Among the strands and aliphatic side chains of this binding site, one residue stands out: a glutamate on a target helix, an acid that offers a binder a clear charge to pair with. The target is an NTF2 domain-containing protein from the fungus Postia placenta, and the binder is a 68-residue minibinder. No binding was measured for anything described here; the structures and the effects of every swap are computed.

Target sequence: MSEPLRPVVLTLTAWMEDRLKAIYSATTAAAFDEAFDAFLAKHAHITVNGKQLSREHYKQHLRKEKNDELSAKVTISDTVEVPANSAKPSNAGNVGVFFTAAITNHLIKTSNVNSSLNVMYVVSSGVFRNGTY

Starting binder sequence: SKPEALYITQFRFSDDDDGEDEDEIEILKLLKKAIKKKGKKFLKFMQKLQGVENKKEIKKILKEALSE

Backbone model:
Amino acid sequence: MSEPLRPVVLTLTAWMEDRLKAIYSATTAAAFDEAFDAFLAKHAHITVNGKQLSREHYKQHLRKEKNDELSAKVTISDTVEVPANSAKPSNAGNVGVFFTAAITNHLIKTSNVNSSLNVMYVVSSGVFRNGTY
Amino acid sequence: SKPEALYITQFRFSDDDDGEDEDEIEILKLLKKAIKKKGKKFLKFMQKLQGVENKKEIKKILKEALSE
């Protein structure tokens, strides 16, 4: 038997936490774009406070919120994970999280953004993507 | 293969302008309580809130769902 690859398999919750922290802690445009684009599918469907937003509007909203940011700290207080298939829990499912992003600006004033977030994850496969029949 | 977030439902409130009003504070408390009830019940709460923008109605839905 060949030696198996050692994949780093994060739970869906750990993946979400890592992405949220990367988004909020980003202090350059390049770091923010990379973190945001890794977080969401290209055709993600987004609702904030009951209002549907496009992917680009959601990105711009977060970017504006961080415009005067000196630093940020994400604290995740509660999570729930519901896999789509319990036999393959890291592939797809829903994650709920409650978190606070404490954003400190250049006047050394900190504001808090409190969020309840529910995300439905799917697995991005290496299956053919643009030669559809 | 990487997981991708396809559907996002978020409730978010900031305290950086005039702080959070009483409705926002209560909604956050109810959402935090809802997530502690692990599993599909949290998903049902979030699904019931899709498209609801009125804060008093959001509170009503959360209170009713949590009393189930």
């Amino acid at each position: 038997m060949s030696e198996p690859l050692r994949p780093v398999v994060l739970t869906l919750t750990a993946w979400m936490e890592d992405r949220l922290k990367a988004i909020y802690s980003a202090t350059t445009a390049a770091a923010f774009d990379e973190a945001f684009d890794a977080f969401l599918a290209k055709h993600a469907h987004i609702t904030v406070n009951g209002k549907q937003l496009s992917r680009e509007h959601y990105k711009q909203h977060l970017r504006k919120e961080k415009n005067d940011e000196l630093s940020a700290k994400v604290t995740i207080s509660d999570t729930v994970e519901v896999p789509a298939n319990s036999a393959k829990p890291s592939n797809a499912g829903n994650v709920g999280v409650f978190f606070t992003a404490a954003i400190t600006n250049h006047l050394i004033k900190t504001s808090n953004v409190n969020s309840s977030l529910n995300v439905m994850y799917v697995v991005s496969s290496g299956v053919f993507r643009n030669g559809t029949y | 293969s990487k997981p991708e977030a396809l559907y996002i439902t978020q409730f978010r409130f900031s305290d950086d302008d005039d702080g959070e009003d009483e409705d926002e504070i209560e909604i956050l408390k109810l959402l935090k309580k809802a997530i502690k009830k692990k599993g599909k019940k949290f998903l049902k709460f979030m699904q019931k809130l899709q498209g609801v923008e009125n804060k008093k109605e959001i509170k009503k839905i959360l209170k009713e769902a949590l009393s189930e």

That glutamate is the target's E65, and in the starting model the binder's R12 formed a salt bridge with it. R12 sits on the binder's only strand, residues 5 to 13, which paired through its backbone with target residues H45, T47 and N49 on one side and with N114, S116, N118 and M120 on the other. Two binder helices covered the neighbouring sheet surface, where the target shows V80, V82, V95 and F98, with the acid D78 at the margin. The starting design was the first parent sequence.

Introducing E53→P into the binder was predicted to decrease its affinity for the target. E53 lies in a loop near the binder's C-terminal end, where it rested against the target's G50 and K51. P53 only grazed G50. R12 also lost a hydrogen bond to the target's Y24, and F42 lost V80. Losing a negative charge beside K51 may have contributed. The parent sequence stayed as it was.

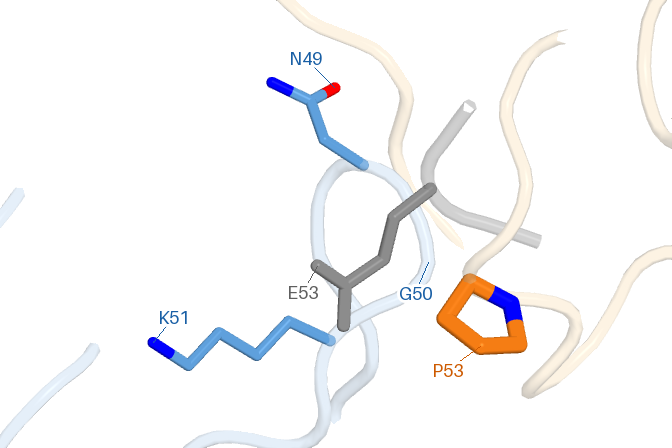
Close-up of E53→P with the target's N49, G50 and K51; the old side chain is gray, the new one orange and the target's residues blue. The close-ups each come from a single predicted structure, whose polar contacts are dashed; some don't hold up in repeat predictions, and the text doesn't count them.

Consider K2→Y. Relative to the parent sequence, the affinity of this binder for the target was predicted to be neither raised nor lowered to any real extent. K2, in the loop before the strand, had a backbone-to-backbone hydrogen bond with the target's S124. Y2 lost it and made only glancing contact with V122, V123 and S124. This end of the chain probably contributes little. The swap was not kept.

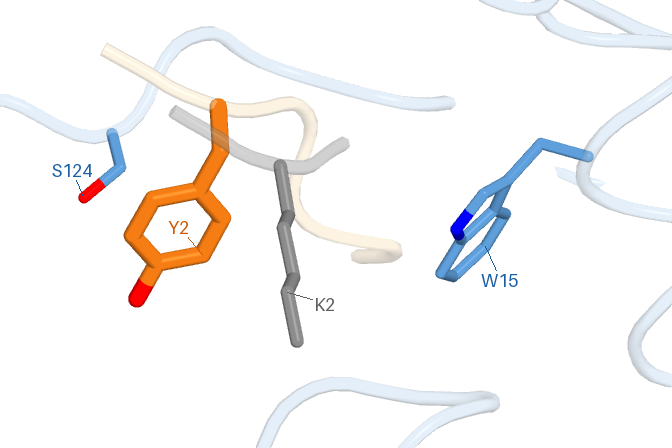
Close-up of K2→Y with the target's W15 and S124.

Swapping in K38→N was predicted to leave the binder a weaker binder of the target. On the first helix, K38 had laid its long side chain against the target's V80; N38 found no lasting partner. K32 gained a salt bridge with D78, but I35 lost F98, F42 lost V80 and R12 lost Y24. The shorter side chain probably could not cover V80. The parent sequence was unchanged.

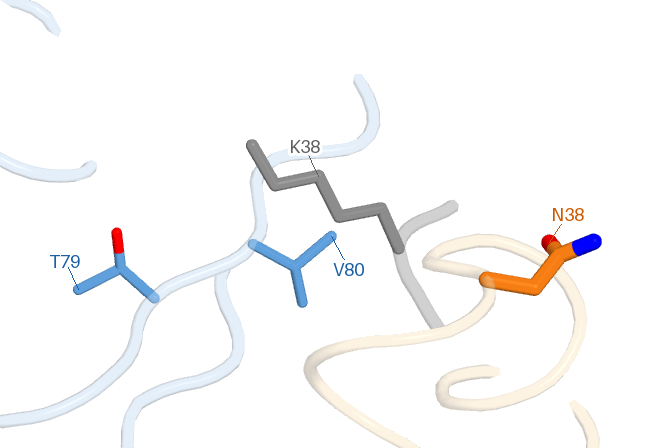
Close-up of K38→N with the target's T79 and V80.

Introducing K2→N, Y7→K, F11→Y and I35→N together into the binder was predicted to decrease its affinity for the target. The strand held up: K7 kept its backbone pairing with M120 but lost H45, and Y11 kept both N49 and its pairing with S116. N2 moved onto W15. On the first helix, I35 had been pressed against D78, T79, V80, G96, V97 and F98, whereas N35 made only faint contact with some of them. A polar group in that apolar patch is a plausible cause, but with four swaps at once none can be blamed with certainty. None was carried forward.

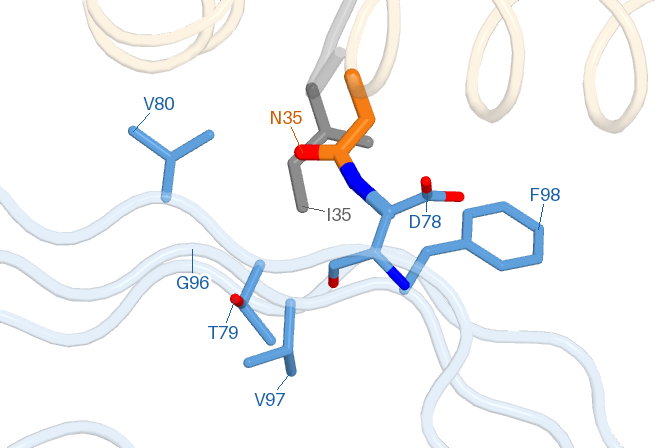
Close-up of I35→N, one of four swaps in this trial, with the target's D78, T79, V80, G96, V97 and F98.

Consider Y7→L. Relative to the parent sequence, the affinity of this binder for the target was computed to be about the same, neither raised nor lowered. Y7 lies on the strand, against the target's H45 and M120, and L7 kept both neighbours and the backbone pairing with M120. The neighbouring I8 also reached F39. Either side chain seems apolar enough for this spot, and the aromatic ring appears dispensable. The parent sequence kept its tyrosine.

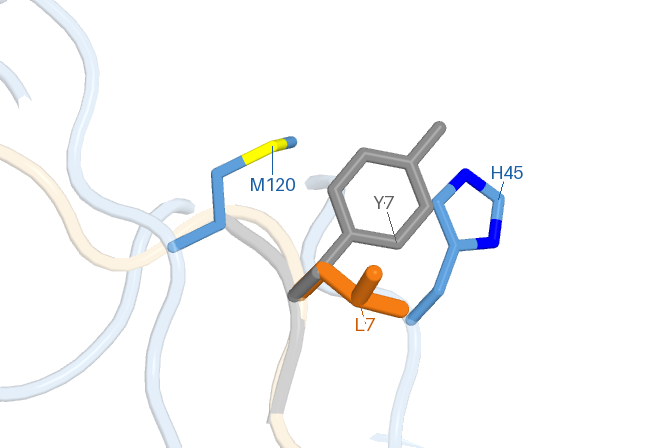
Close-up of Y7→L with the target's H45 and M120.

Swapping in K2→R was predicted to leave the binder about as good a binder of the target. R2 gave up the backbone hydrogen bond with S124 and settled against W15 instead. The positive charge was preserved, and the exchange of one contact for another seems to have had little net effect. The swap was not adopted.

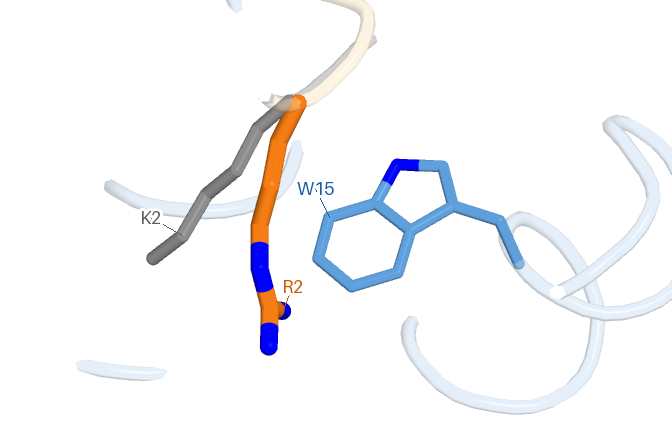
Close-up of K2→R with the target's W15.

Introducing L43→I into the binder was predicted to leave its affinity for the target essentially unchanged. L43, on the second helix, had lain against the target's V82 and N94; I43 kept N94 and traded V82 for N118. M46 gained S116 while I35 lost F98. The two side chains are equally greasy and similar in size, which fits the flat result. Leucine stayed in the parent sequence.

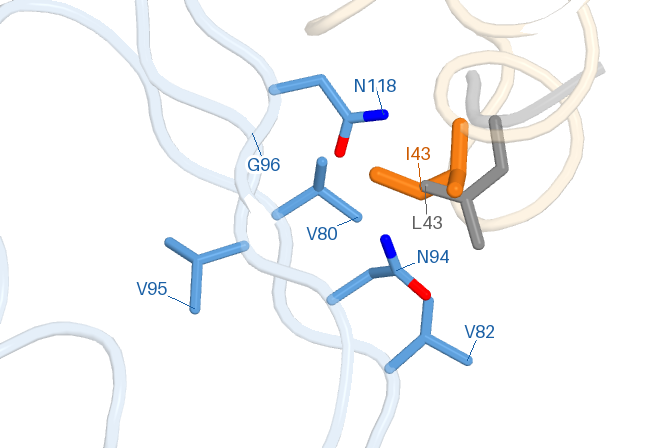
Close-up of L43→I with the target's V80, V82, N94, V95, G96 and N118.

Consider I35→A. Relative to the parent sequence, the affinity of this binder for the target was predicted to be lowered. This trial tested position 35 alone. Of the broad patch I35 had covered, from D78 to F98, A35 touched only F98. Nearby, L28 lost F98, L31 lost S116 and F42 lost V80. Alanine is probably too small to fill the space. Isoleucine was retained.

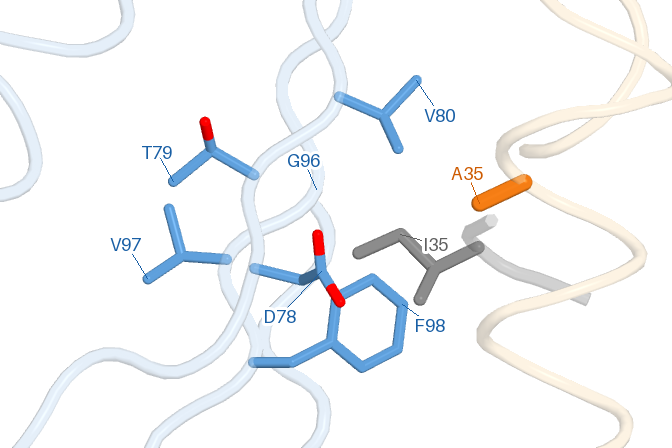
Close-up of I35→A with the target's D78, T79, V80, G96, V97 and F98.

Swapping in I8→L was predicted to leave the binder a weaker binder of the target. I8 sits mid-strand, against L40, I46 and V119, and pairs by backbone with H45 and T47. L8 kept all of that and added F39, Y58 and L117, so its own contacts do not explain the result. Losses elsewhere may matter: R12 let go of Y24, F13 of N49 and L28 of F98. The parent sequence kept I8.

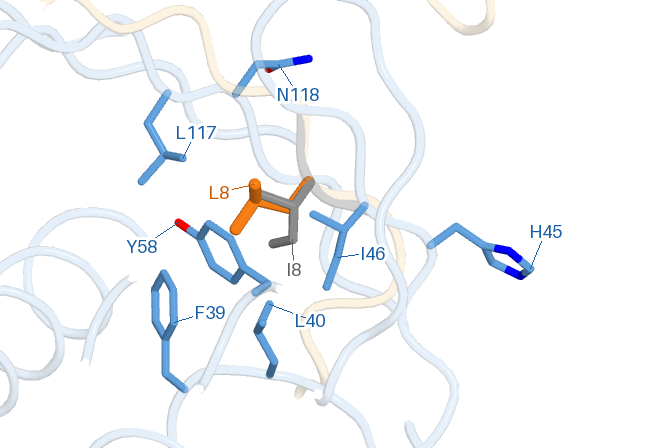
Close-up of I8→L with the target's F39, L40, H45, I46, Y58, L117 and N118.

Introducing K32→N into the binder was predicted to decrease its affinity for the target. K32, on the first helix, rested against F98, and N32 still did. The only listed loss was R12's hydrogen bond to Y24, so the contacts say little. One inference is that removing a positive charge near the target's D78 was unfavorable. The swap was dropped.

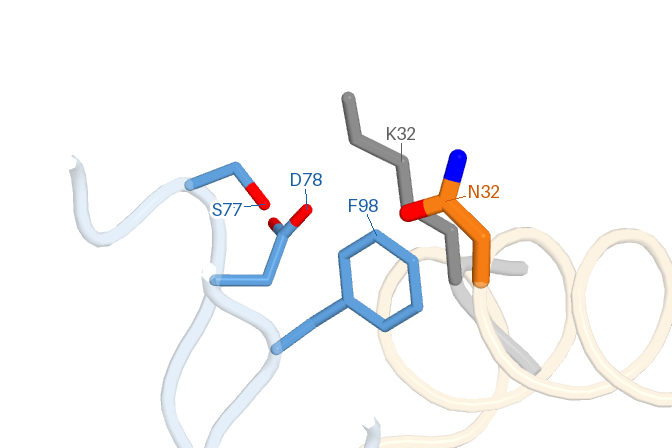
Close-up of K32→N with the target's S77, D78 and F98.

Consider E53→N. Relative to the parent sequence, the affinity of this binder for the target was predicted to be lowered. As with proline at this position, N53 lost K51 and only brushed G50. L28 gained S115, K40 gained V80 and L43 gained E81, but R12 lost Y24, F13 lost N49 and F42 lost V80. Both replacements removed the negative charge near K51, which may be the shared reason. E53 remained.

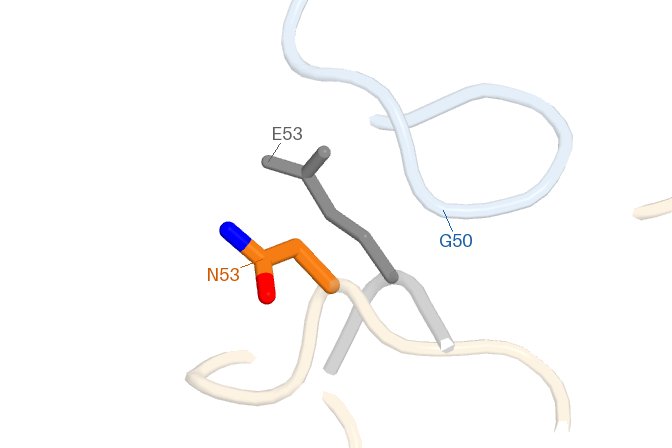
Close-up of E53→N with the target's G50, the old binder laid onto the new pose.

Swapping in A5→E was predicted to leave the binder a stronger binder of the target. A5, at the start of the strand, had touched L40 and Y121 and paired by backbone with A41. E5 made a hydrogen bond to H45, paired by backbone with V122 and lay against S124. L6 gained A44 and Y121, and T9 gained a backbone hydrogen bond to N118, while P3 and E4 gave up some contacts. A polar, charged side chain beside a histidine is a reasonable explanation. A5→E was carried forward into a new parent sequence.

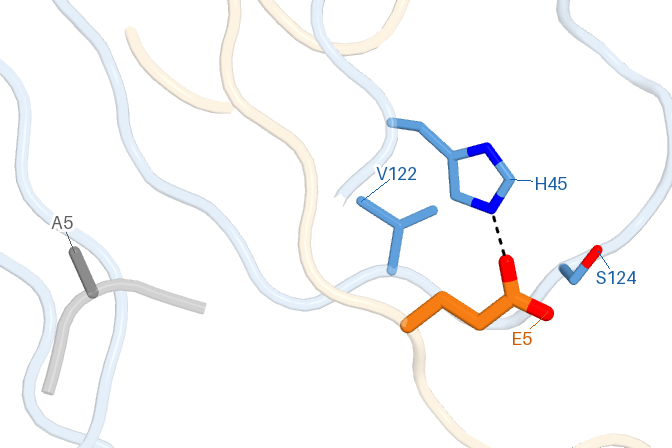
Close-up of A5→E with the target's H45, V122 and S124, the old binder laid onto the new pose.

Introducing I8→S into the binder was predicted to decrease its affinity for the target by a large margin. In the new parent sequence, I8 nestled against F39, L40 and I46. S8 preserved the backbone pairing with H45 and T47 but lost all of that side-chain contact. E5 also lost its pairing with V122. A small polar group probably leaves this apolar pocket poorly filled. The parent sequence kept I8.

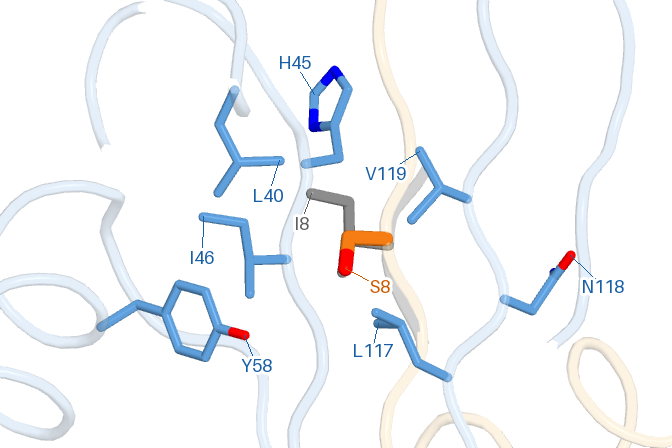
Close-up of I8→S with the target's L40, H45, I46, Y58, L117, N118 and V119.

Consider F13→L, L28→K, K32→M and V52→Y, made together. Relative to the parent sequence, the affinity of this binder for the target was predicted to be greatly lowered. The modelling could not place this variant reliably on the target, so there are no new contacts to interpret. Before the swaps, F13 touched N49, L28 lay on F98 and N114, K32 sat on F98, and V52 did little. The combination does not show which change did the harm. All four were discarded.

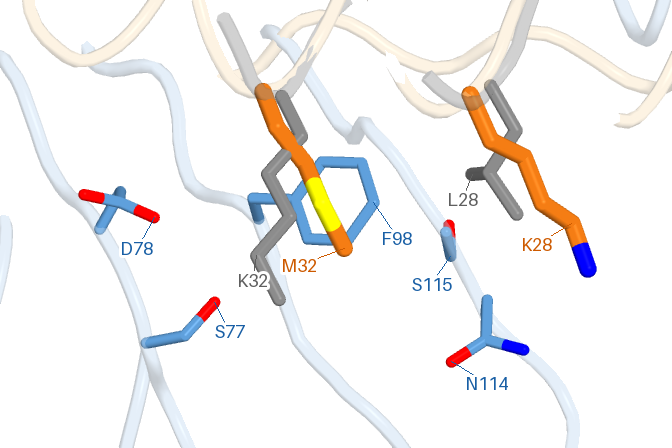
Close-up of K32→M and L28→K with the target's S77, D78, F98, N114 and S115, the variant laid onto the earlier design's pose.

Swapping in L43→F was predicted to leave the binder a stronger binder of the target. L43 had contacted V80, N94, V95, N118 and M120. F43 kept most of these, gave up N118, and added V82 and G96; F42 picked up N118. A larger aromatic side chain probably covers this mostly apolar surface better. L43→F joined A5→E in the parent sequence.

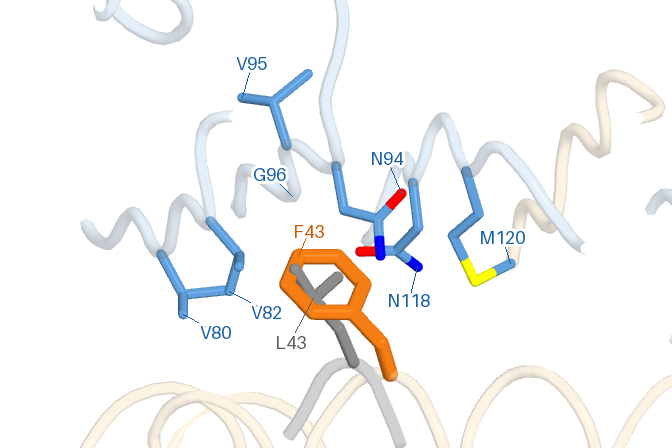
Close-up of L43→F with the target's V80, V82, N94, V95, G96, N118 and M120.

Introducing I8→L, F13→Y, D16→N and L28→F together into the binder was predicted to increase its affinity for the target. L8 exchanged L40 for Y58, L117 and V119 while keeping F39 and I46. Y13 kept its backbone pairing with N114 and leaned on that residue instead of N49. N16, in the loop after the strand, touched S111, and F28, on the first helix, added S115 to F98 and N114. S14's side chain also gained a hydrogen bond to the backbone of N112, though R12 lost one to H61. More apolar surface at positions 8 and 28 may have helped, but the trial cannot divide the credit, and I8→L alone had fared worse in the original background. All four swaps were carried forward.

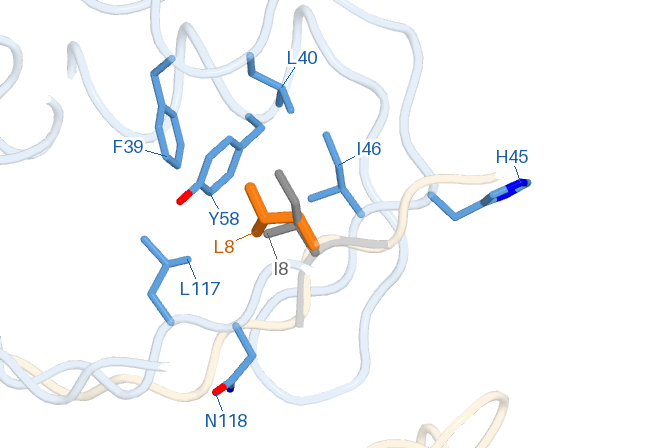
Close-up of I8→L, one of four swaps in this trial, with the target's F39, L40, H45, I46, Y58, L117 and N118.

Consider K32→R. Relative to the parent sequence, the affinity of this binder for the target was predicted to be neither raised nor lowered appreciably. By now K32 had a hydrogen bond to S77, a salt bridge with D78 and contact with F98, and R32 reproduced all three. The retained positive charge fits the neutral result. Lysine stayed.

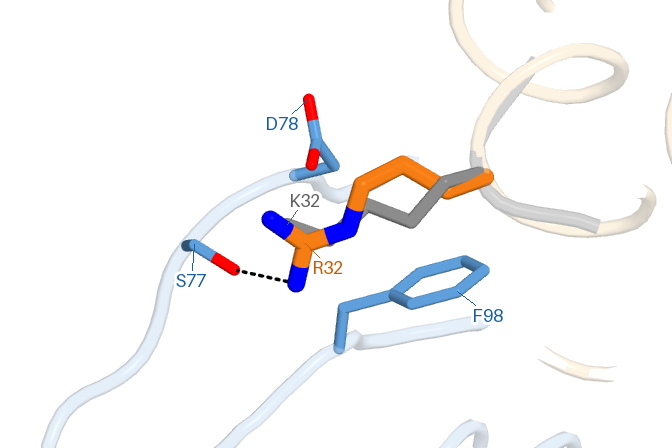
Close-up of K32→R with the target's S77, D78 and F98.

Swapping in L31→Q was predicted to leave the binder a much weaker binder of the target. L31, on the first helix, lay against F98. Q31 still touched F98 and even gained a hydrogen bond to S116, yet I35 lost T79, K36 lost its salt bridge with D78 and F42 lost V80. A polar side chain is probably a poor substitute in this apolar part of the interface. The parent sequence kept L31.

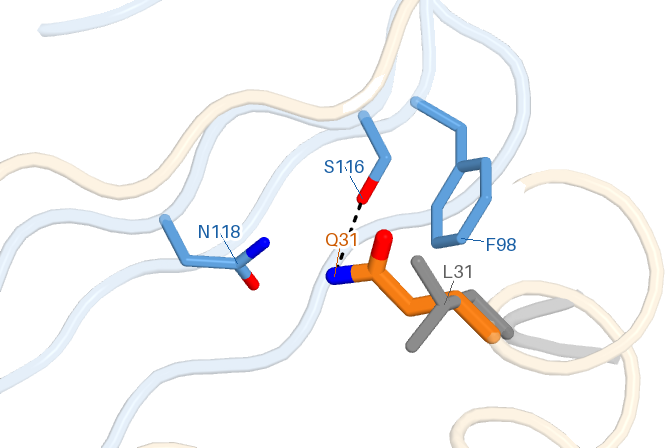
Close-up of L31→Q with the target's F98, S116 and N118.

Introducing K36→R into the binder was predicted to leave its affinity for the target roughly unchanged. K36, also on the first helix, had a salt bridge with D78; R36 kept it and lay against the same residue. F42 gained N118, while K32 lost its hydrogen bond to S77. Equal charge probably accounts for the similar outcome. The swap was not kept.

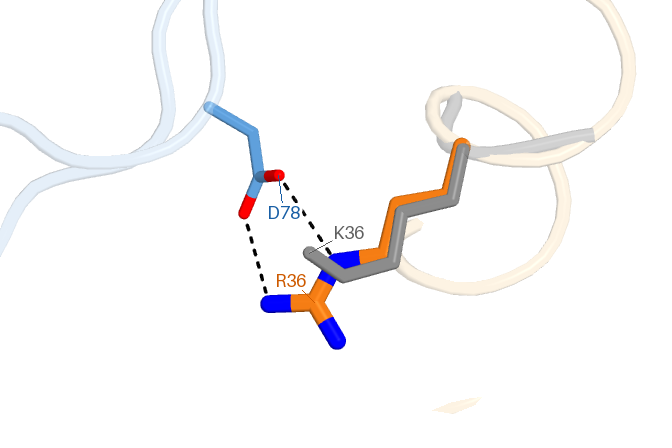
Close-up of K36→R with the target's D78.

The best design overall was therefore the parent sequence from the trial of four joint swaps, carrying A5→E, I8→L, F13→Y, D16→N, L28→F and L43→F. It was predicted to bind far better than the starting design.

Final binder sequence: SKPEELYLTQFRYSDNDDGEDEDEIEIFKLLKKAIKKKGKKFFKFMQKLQGVENKKEIKKILKEALSE

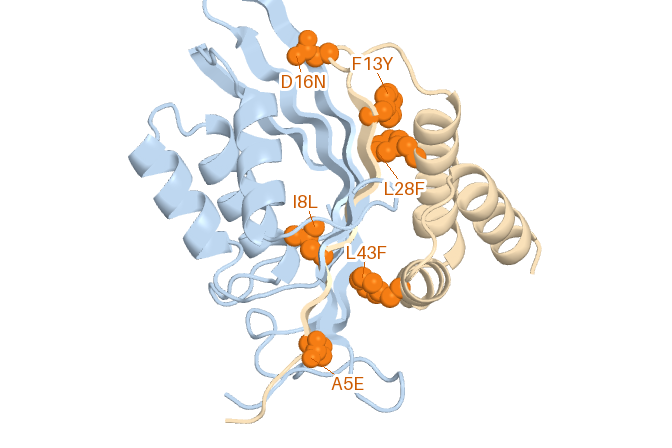
The whole final complex, with the target pale blue, the binder pale orange and the side chains that differ from the start shown as orange spheres.

Taken together, the predictions favor a binder whose strand pairs with the target on both sides and whose helices cover the apolar sheet. At position 8, a bulky aliphatic side chain is needed against F39 and I46: serine was heavily penalized, while the choice between isoleucine and leucine remains unsettled. Position 5 favors glutamate, near H45. Position 43 favors phenylalanine over V80, V82 and V95, with leucine and isoleucine about equal to each other. Position 35 needs more bulk than alanine, and position 31 should stay apolar beside F98. Phenylalanine at 28, tyrosine at 13 and asparagine at 16 came only as part of a favorable group, so their separate worth is unknown.

Around D78, the predictions favor positive charge: lysine and arginine were interchangeable at 32 and 36, whereas asparagine at 32 was worse. Lysine is also preferred to asparagine at 38, by V80, and glutamate to proline or asparagine at 53, by K51. Positions 2 and 7 tolerated the single swaps tried. R12, facing E65, was never varied, so keeping it is sensible but untested. The main things to avoid are small or polar replacements on the apolar face and the loss of charges that sit near an opposite charge on the target.